Scientist: How does a small helical binder settle on a surface of strands and loops, where greasy side chains that tend to avoid water lie among charged ones that attract it? The target is a bacterial galactoside O-acetyltransferase.

Target sequence: MKPTVLASGIWHMLLGYVHLRRCTRVGRRPRVYGRPAIINRGSIEIGERFLFFSTTVRSELITHPGGRIAIGDRVFLNYGASLSAHEEIRIGNGCQIGSYACLMDNDYHRVEDRNALGESKPIVLEDNVWLGVRVIVLKGVTIGKNAVIGAGSVVTKDVPPNSLAAGAPARVVRTFGAPEEARES

Starting minibinder: DDDRIVEALRRFREENPGAPRGERDRAAARLARRLKREFGLSANVDQVLAMVGVNDPEVQRYRLRMVREMQ

Predicted complex (target, then binder):
């Protein structure tokens, strides 16, 4: 095995521990590529085997006071993705988050009132949710397990489990039967 | 080539019904290597298992496209 390949794998795991140390808790074997922005003024908890790309464009995980980001196991977060929590963003196990995805649980009010923030409502992605490139998820949305959100979509309402949704605003395009993996693993 | 990949996913499901977890993971790893070799698709074991678990060819095509975009 070439030393460069081995060193790169270990190096990115070491970078995972370094770049994610400001998180409240991080599970085993994270890998980080590039330099993400981590601003933890609340709680950021991450499960095992987190894969976090911040290479081409910096990705960010931001919690405001009282805010919480909870990421499960085996989550992939591509470059340019931004999670910003005033209350809660929860990402289930196995979720795949495309580049430039944007999840914000607050819609921010007009700037002229510097002390007035918009209302916050939790964002929840259940297990095995796949978000395409440049998907935007608005406050208060729950995306059901195994759902797939097409690239460029703006998700303004809940998406049922086992659904394919797309568009701005996103609409359910089709549903499918519960995956065999969900029952038997 | 998407049709051939979808067919490979279907065959995997038919050949591994109720397989023990370890055996299923090993079979998925073999499928992942085959998909890389034959079609240039770089998918990890978890992504392969997620694709084979969905019994819907059109949803499998969407997930397949997303795997390509996540590279």
């Amino acid at each position: 095995m070439k030393p460069t390949v081995l060193a790169s794998g270990i190096w990115h795991m070491l970078l995972g521990y370094v770049h994610l140390r400001r998180c409240t808790r991080v599970g085993r074997r994270p890998r980080v590529y590039g330099r993400p922005a981590i601003i933890n003024r609340g709680s950021i908890e991450i499960g095992e085997r987190f894969l976090f790309f911040s290479t081409t464009v910096r990705s960010e995980l931001i919690t405001h006071p009282g805010g919480r980001i909870a990421i499960g196991d085996r989550v992939f977060l591509n470059y340019g993705a931004s999670l910003s929590a005033h209350e809660e963003i929860r990402i289930g196990n196995g979720c795949q988050i495309g580049s430039y995805a944007c999840l914000m649980d607050n819609d921010y009010h007009r700037v002229e009132d510097r002390n007035a923030l918009g209302e916050s409502k939790p964002i929840v992605l259940e297990d095995n949710v796949w978000l395409g490139v440049r998907v935007i998820v608005l406050k208060g949305v729950t995306i059901g397990k195994n759902a797939v959100i097409g690239a460029g979509s703006v998700v303004t309402k809940d998406v049922p489990p086992n659904s394919l949704a797309a568009g701005a605003p996103a609409r359910v395009v089709r549903t499918f039967g519960a995956p065999e993996e969900a029952r038997e693993s | 080539d998407d049709d051939r990949i979808v067919e490979a996913l279907r065959r995997f499901r038919e050949e591994n019904p109720g397989a023990p977890r370890g055996e299923r993971d090993r079979a998925a790893a073999r499928l992942a290597r085959r998909l890389k070799r034959e079609f240039g698709l770089s998918a990890n074991v978890d992504q392969v298992l997620a694709m084979v678990g969905v019994n819907d060819p059109e949803v499998q095509r969407y997930r397949l496209r997303m795997v390509r975009e996540m590279q």

Colleague: It has to suit both kinds of chemistry. Every structure and effect here is predicted, and none comes from measurement. Each candidate carries binder mutations and is compared with the parent, the best design so far.

Scientist: What does Y to K at position 62, in helix 4, do?

Colleague: The prediction is essentially unchanged. With either the ring or the charged chain, the binder has no reliable placement on the target.

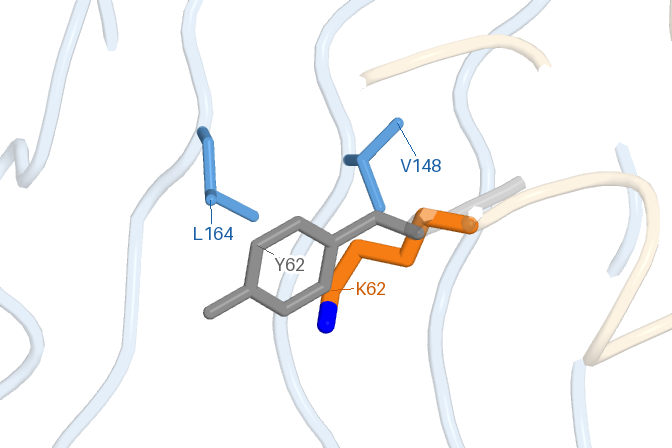
Y to K at position 62 near target V148 and L164, with the old side chain gray, the new one orange and target residues blue. Each close-up shows one of several predicted models, with close polar atoms joined by dashes; the text counts only contacts that most of the models share.

Scientist: And R to L at position 24, in helix 2?

Colleague: It comes out behind. Neither version docks convincingly, so contacts cannot say why.

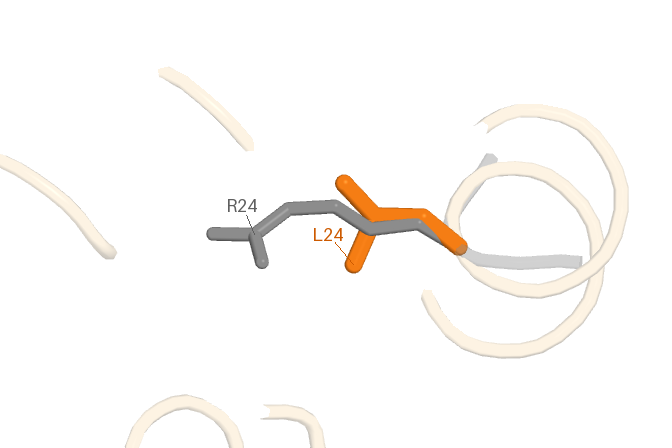
R to L at position 24, with no target residue close enough to draw.

Scientist: What about R to I at position 13, R to V at position 24 and E to L at position 69?

Colleague: The calculation disfavors them. Helices 1, 2 and 4 each trade a charge for a hydrophobic group, and the placement stays uncertain.

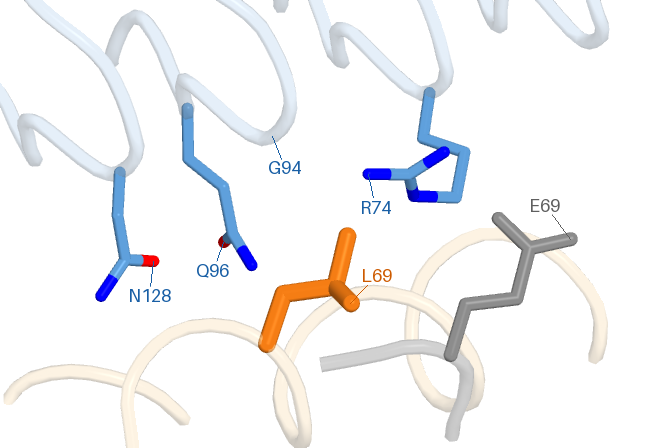
E to L at position 69, with target R74, G94, Q96 and N128.

Scientist: And R to K at position 63, in helix 4?

Colleague: The modelled interface improves greatly, and this becomes the parent. The binder now has a well-defined pose, with K63 against target W130 and V148. Both residues are positive, so shape may be the reason: lysine's slim chain could fit where arginine's broad guanidinium group does not.

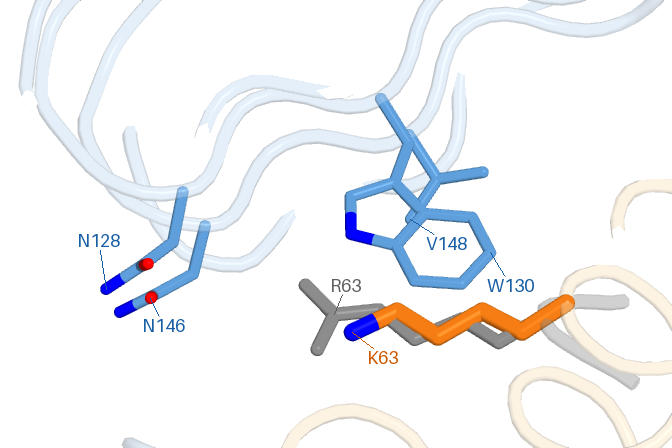
R to K at position 63, with target W130 and V148.

Scientist: What follows from R to E at position 21, N to V at position 44 and M to E at position 70?

Colleague: The predicted effect is strongly negative, and the pose becomes unreliable. In the parent, R21 in helix 2 lies against target A182 and R183, though near the like charge of R74. M70 in helix 4 rests on target F76 and Q96, where a carboxylate may be costly, but its share is not isolated.

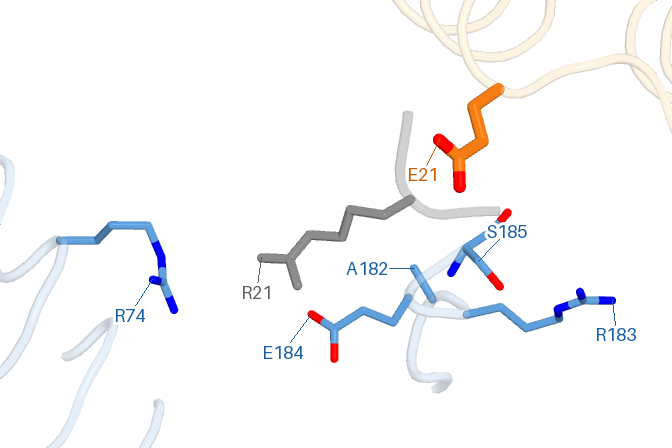
R to E at position 21, with target R74, A182 and R183.

Scientist: And N to V at position 44 alone?

Colleague: That comes out far behind, enough by itself to unsettle the pose. This loop residue has no consistent target contact in the parent. Perhaps asparagine allows a backbone turn that branched valine resists.

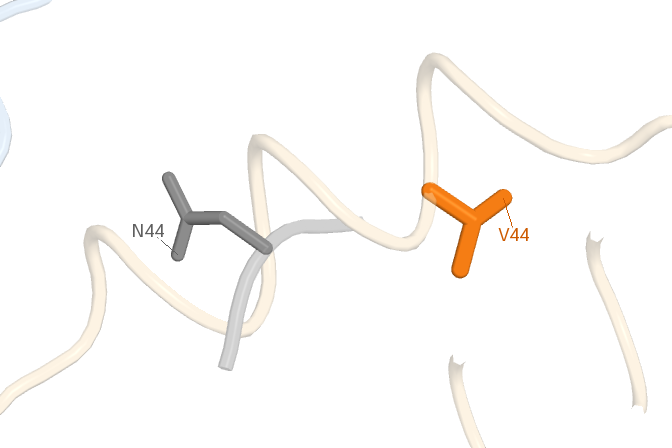
N to V at position 44, with no target residue close enough to draw.

Scientist: How about N to P at position 55, K to M at position 63 and M to Q at position 66?

Colleague: The modelled interface deteriorates. Loop residue P55 grazes target F176 and G177, and M63 retains lysine's partners. In helix 4, however, M66 covers target W130, L131 and V148, while polar Q66 reaches only W130. Elsewhere, contacts are both gained and lost, so the cause is uncertain.

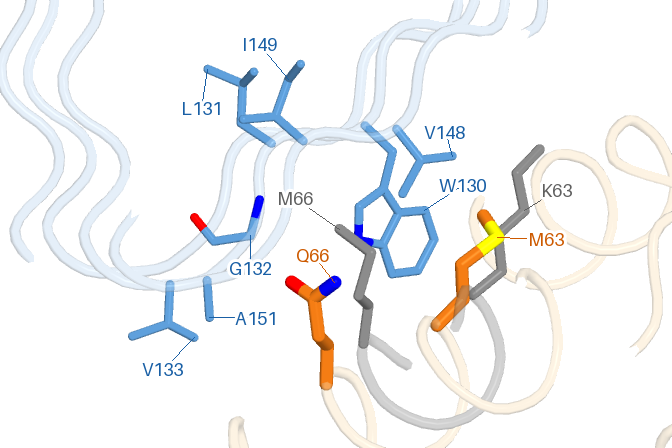
M to Q at position 66 and K to M at position 63, with target W130, L131 and V148.

Scientist: Suppose we take A to L at position 19, R to A at position 24 and K to R at position 63?

Colleague: The calculation strongly disfavors that, and no dependable pose remains. In the parent, loop residue A19 brushes target R183, and R24 forms a salt bridge with target E180. Restoring arginine at 63 is a likely contributor, since it undoes the mutation that establishes the pose.

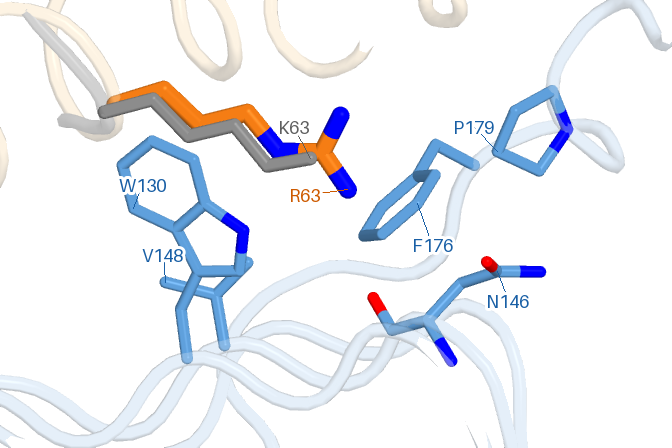
K to R at position 63, with target W130 and V148.

Scientist: What does M to Q at position 66 do by itself?

Colleague: It falls far behind, with no trustworthy placement. A polar amide probably suits the patch of target W130, L131 and V148 poorly. Yet the same mutation does less harm alongside P55 and M63, so context matters.

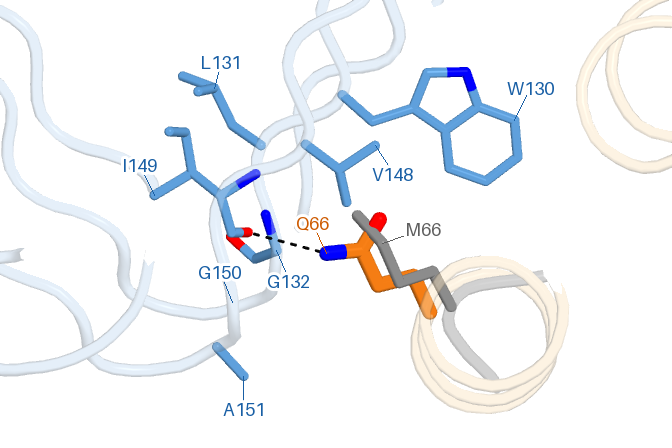
M to Q at position 66, with target W130, L131 and V148.

Scientist: And E to D at position 58, in helix 4?

Colleague: The predicted effect is negative. Both acids lie against target R174, and aspartate even adds a salt bridge to it, but binder V54 loses contact with target P179. The new charge pair may not repay that lost packing.

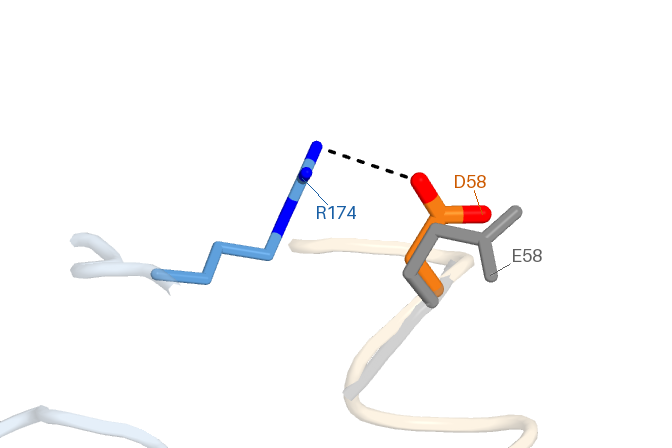
E to D at position 58, with target R174.

Scientist: What about N to P at position 55 alone?

Colleague: It is disfavored. Neither residue holds a lasting target contact, but neighboring D56 stops resting on target F176. Proline may restrict the loop in an unhelpful way.

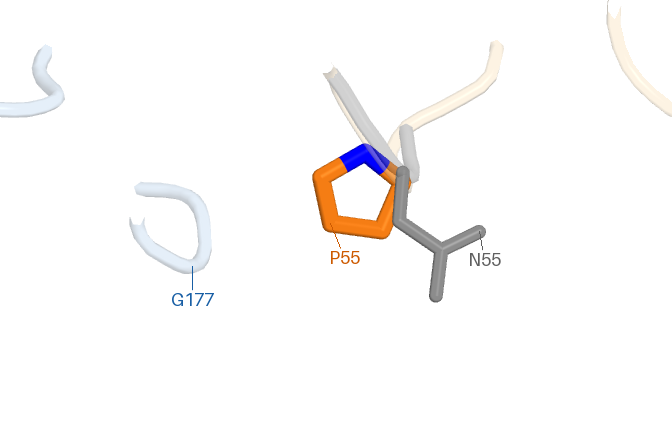
N to P at position 55, with target G177.

Scientist: How do A to F at position 19, R to N at position 24 and Q to R at position 47 fare?

Colleague: The modelled interface deteriorates sharply, leaving the placement unresolved. The parent's Q47, in helix 3, hydrogen-bonds to target Q96 and lies against W130. A longer, charged arginine may fit badly there, although losing R24's salt bridge or enlarging residue 19 could also matter.

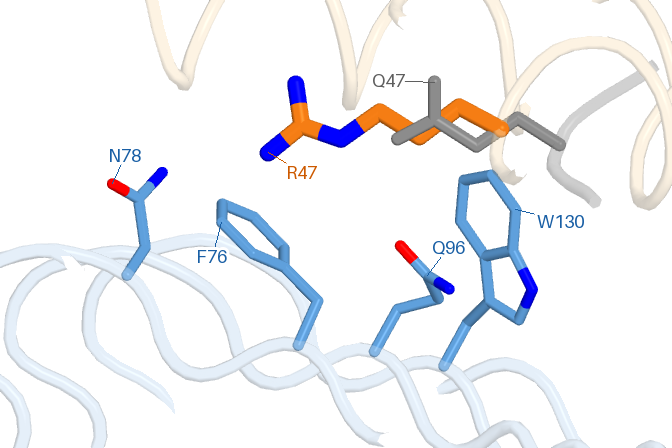
Q to R at position 47, with target F76, N78, Q96 and W130.

Scientist: And R to K at position 13?

Colleague: It comes out about level, and the parent stays. Either side chain only skims target E180. The salt bridge from binder R24 to E180 disappears, as does binder V54's contact with target P179, so neither seems essential. That also weakens the packing explanation for aspartate at 58.

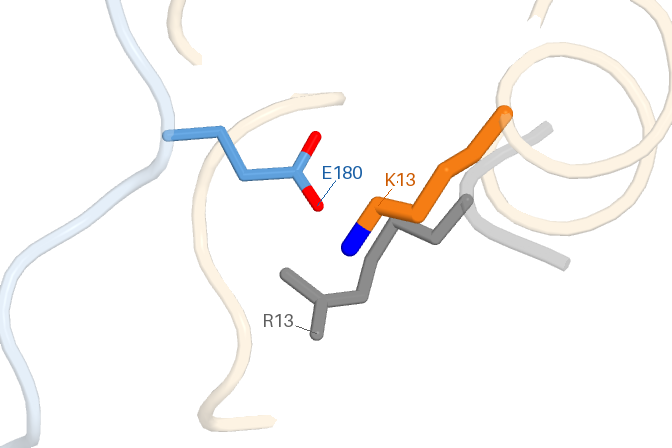
R to K at position 13, with target E180.

Scientist: What about E to L at position 69 alone?

Colleague: It comes out behind in the prediction. Both residues touch target V133, and binder M66 gains contact with target G132, so the contacts do not explain the decline.

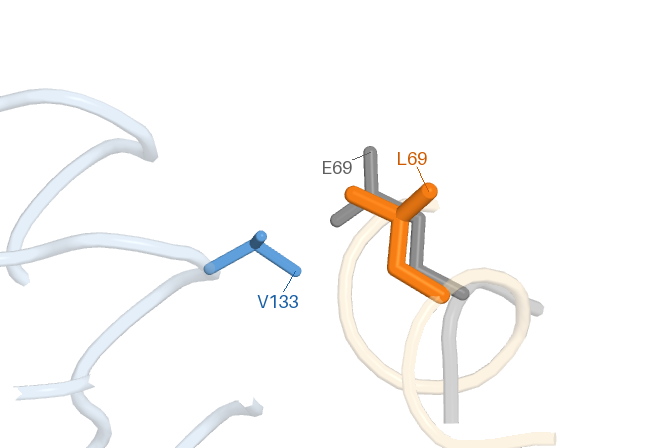
E to L at position 69, with target V133.

Scientist: And A to Q at position 50, G to P at position 53 and E to M at position 58?

Colleague: The calculation strongly favors this candidate, making it the parent. In helix 3, A50 simply rests on target W130. Q50 keeps that contact, reaches target N128, and hydrogen-bonds to W130 and the G94 backbone, as an amide can both donate and accept. In the loop, P53 trades glycine's backbone hydrogen bond with target E180 for packing against P179. M58 stays against target R174. Binder D25, N44 and D46 also gain contacts with target R49, Q96 and R74, respectively. Q50 looks influential, but no mutation can take the credit alone.

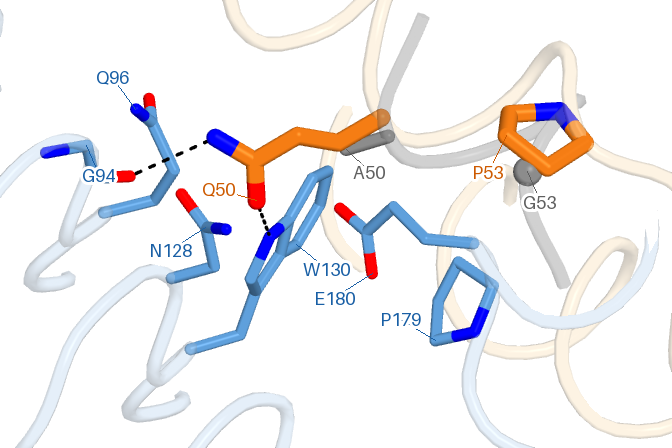
A to Q at position 50 and G to P at position 53, with target G94, N128, W130 and P179.

Scientist: What about K to I at position 63, V to M at position 67 and E to Y at position 69, all in helix 4?

Colleague: The predicted effect is strongly negative. I63 and M67 still meet target W130, and I63 adds V148, but Y69 loses glutamate's light touch on target V133 and A151. Binder Q50 gains contacts, while D25 loses its salt bridge to target R49 and N44 its hydrogen bond to target Q96. The altered bulk may shift the binder away from those partners.

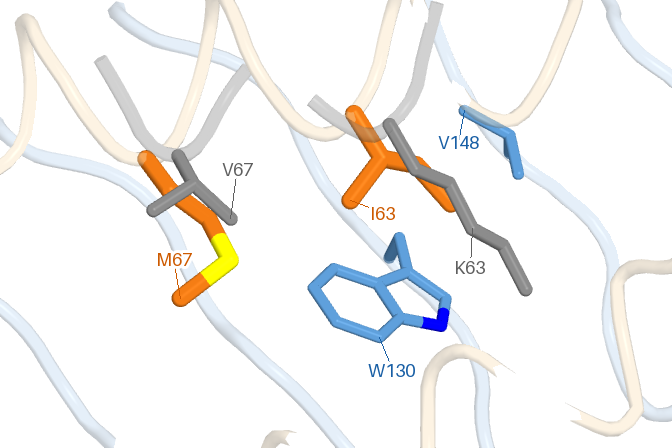
K to I at position 63 and V to M at position 67, with target W130 and V148.

Scientist: And D to S at position 56, K to A at position 63 and M to K at position 66?

Colleague: That comes out far behind, without a credible pose. Serine cannot reproduce the salt bridge from loop residue D56 to target R174, alanine offers target W130 less surface, and K66 brings charge where methionine covers W130 and V148. Any of these could contribute.

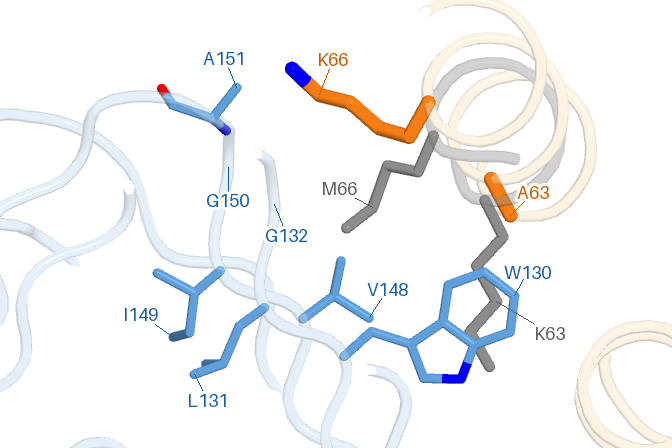
M to K at position 66 and K to A at position 63, with target W130, L131 and V148.

Scientist: Which design is best overall?

Colleague: The one carrying R to K at position 63, A to Q at position 50, G to P at position 53 and E to M at position 58. It comes out far ahead of the start, with a confidently predicted interface.

Its sequence: DDDRIVEALRRFREENPGAPRGERDRAAARLARRLKREFGLSANVDQVLQMVPVNDPMVQRYKLRMVREMQ

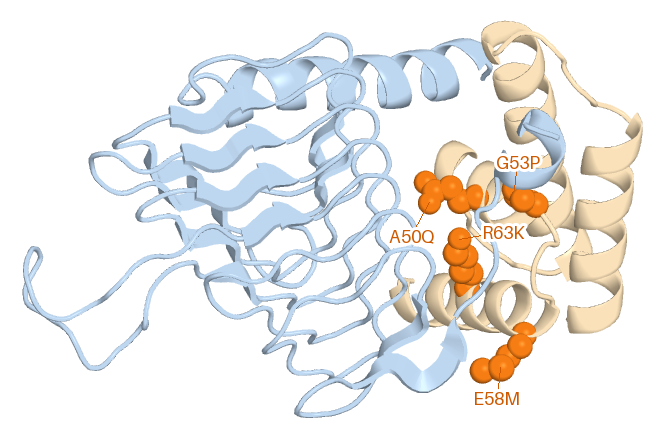
The whole final complex, with the target pale blue, the binder pale orange and side chains that differ from the start as orange spheres.

Scientist: So what does this target want from a binder?

Colleague: The predictions favor covering target W130 and its hydrophobic surroundings. Binder K63, M66 and V67 meet that ring, Y62 lies against target V148 and L164, and M70 against target F76. Amides at binder positions 44, 47 and 50 supply hydrogen bonds to target Q96, W130 and the G94 backbone. Binder acids D25, D46 and D56 pair with target R49, R74 and R174, respectively. Proline at 53 and methionine at 58 are favored in company with Q50.

The calculation disfavors arginine at 63, glutamine at 66, valine at 44, proline at 55, aspartate at 58 and leucine at 69. It favors flexible, largely aliphatic chains at the center with matched polar partners around them, and an extra salt bridge or greasier side chain does not by itself ensure a predicted gain.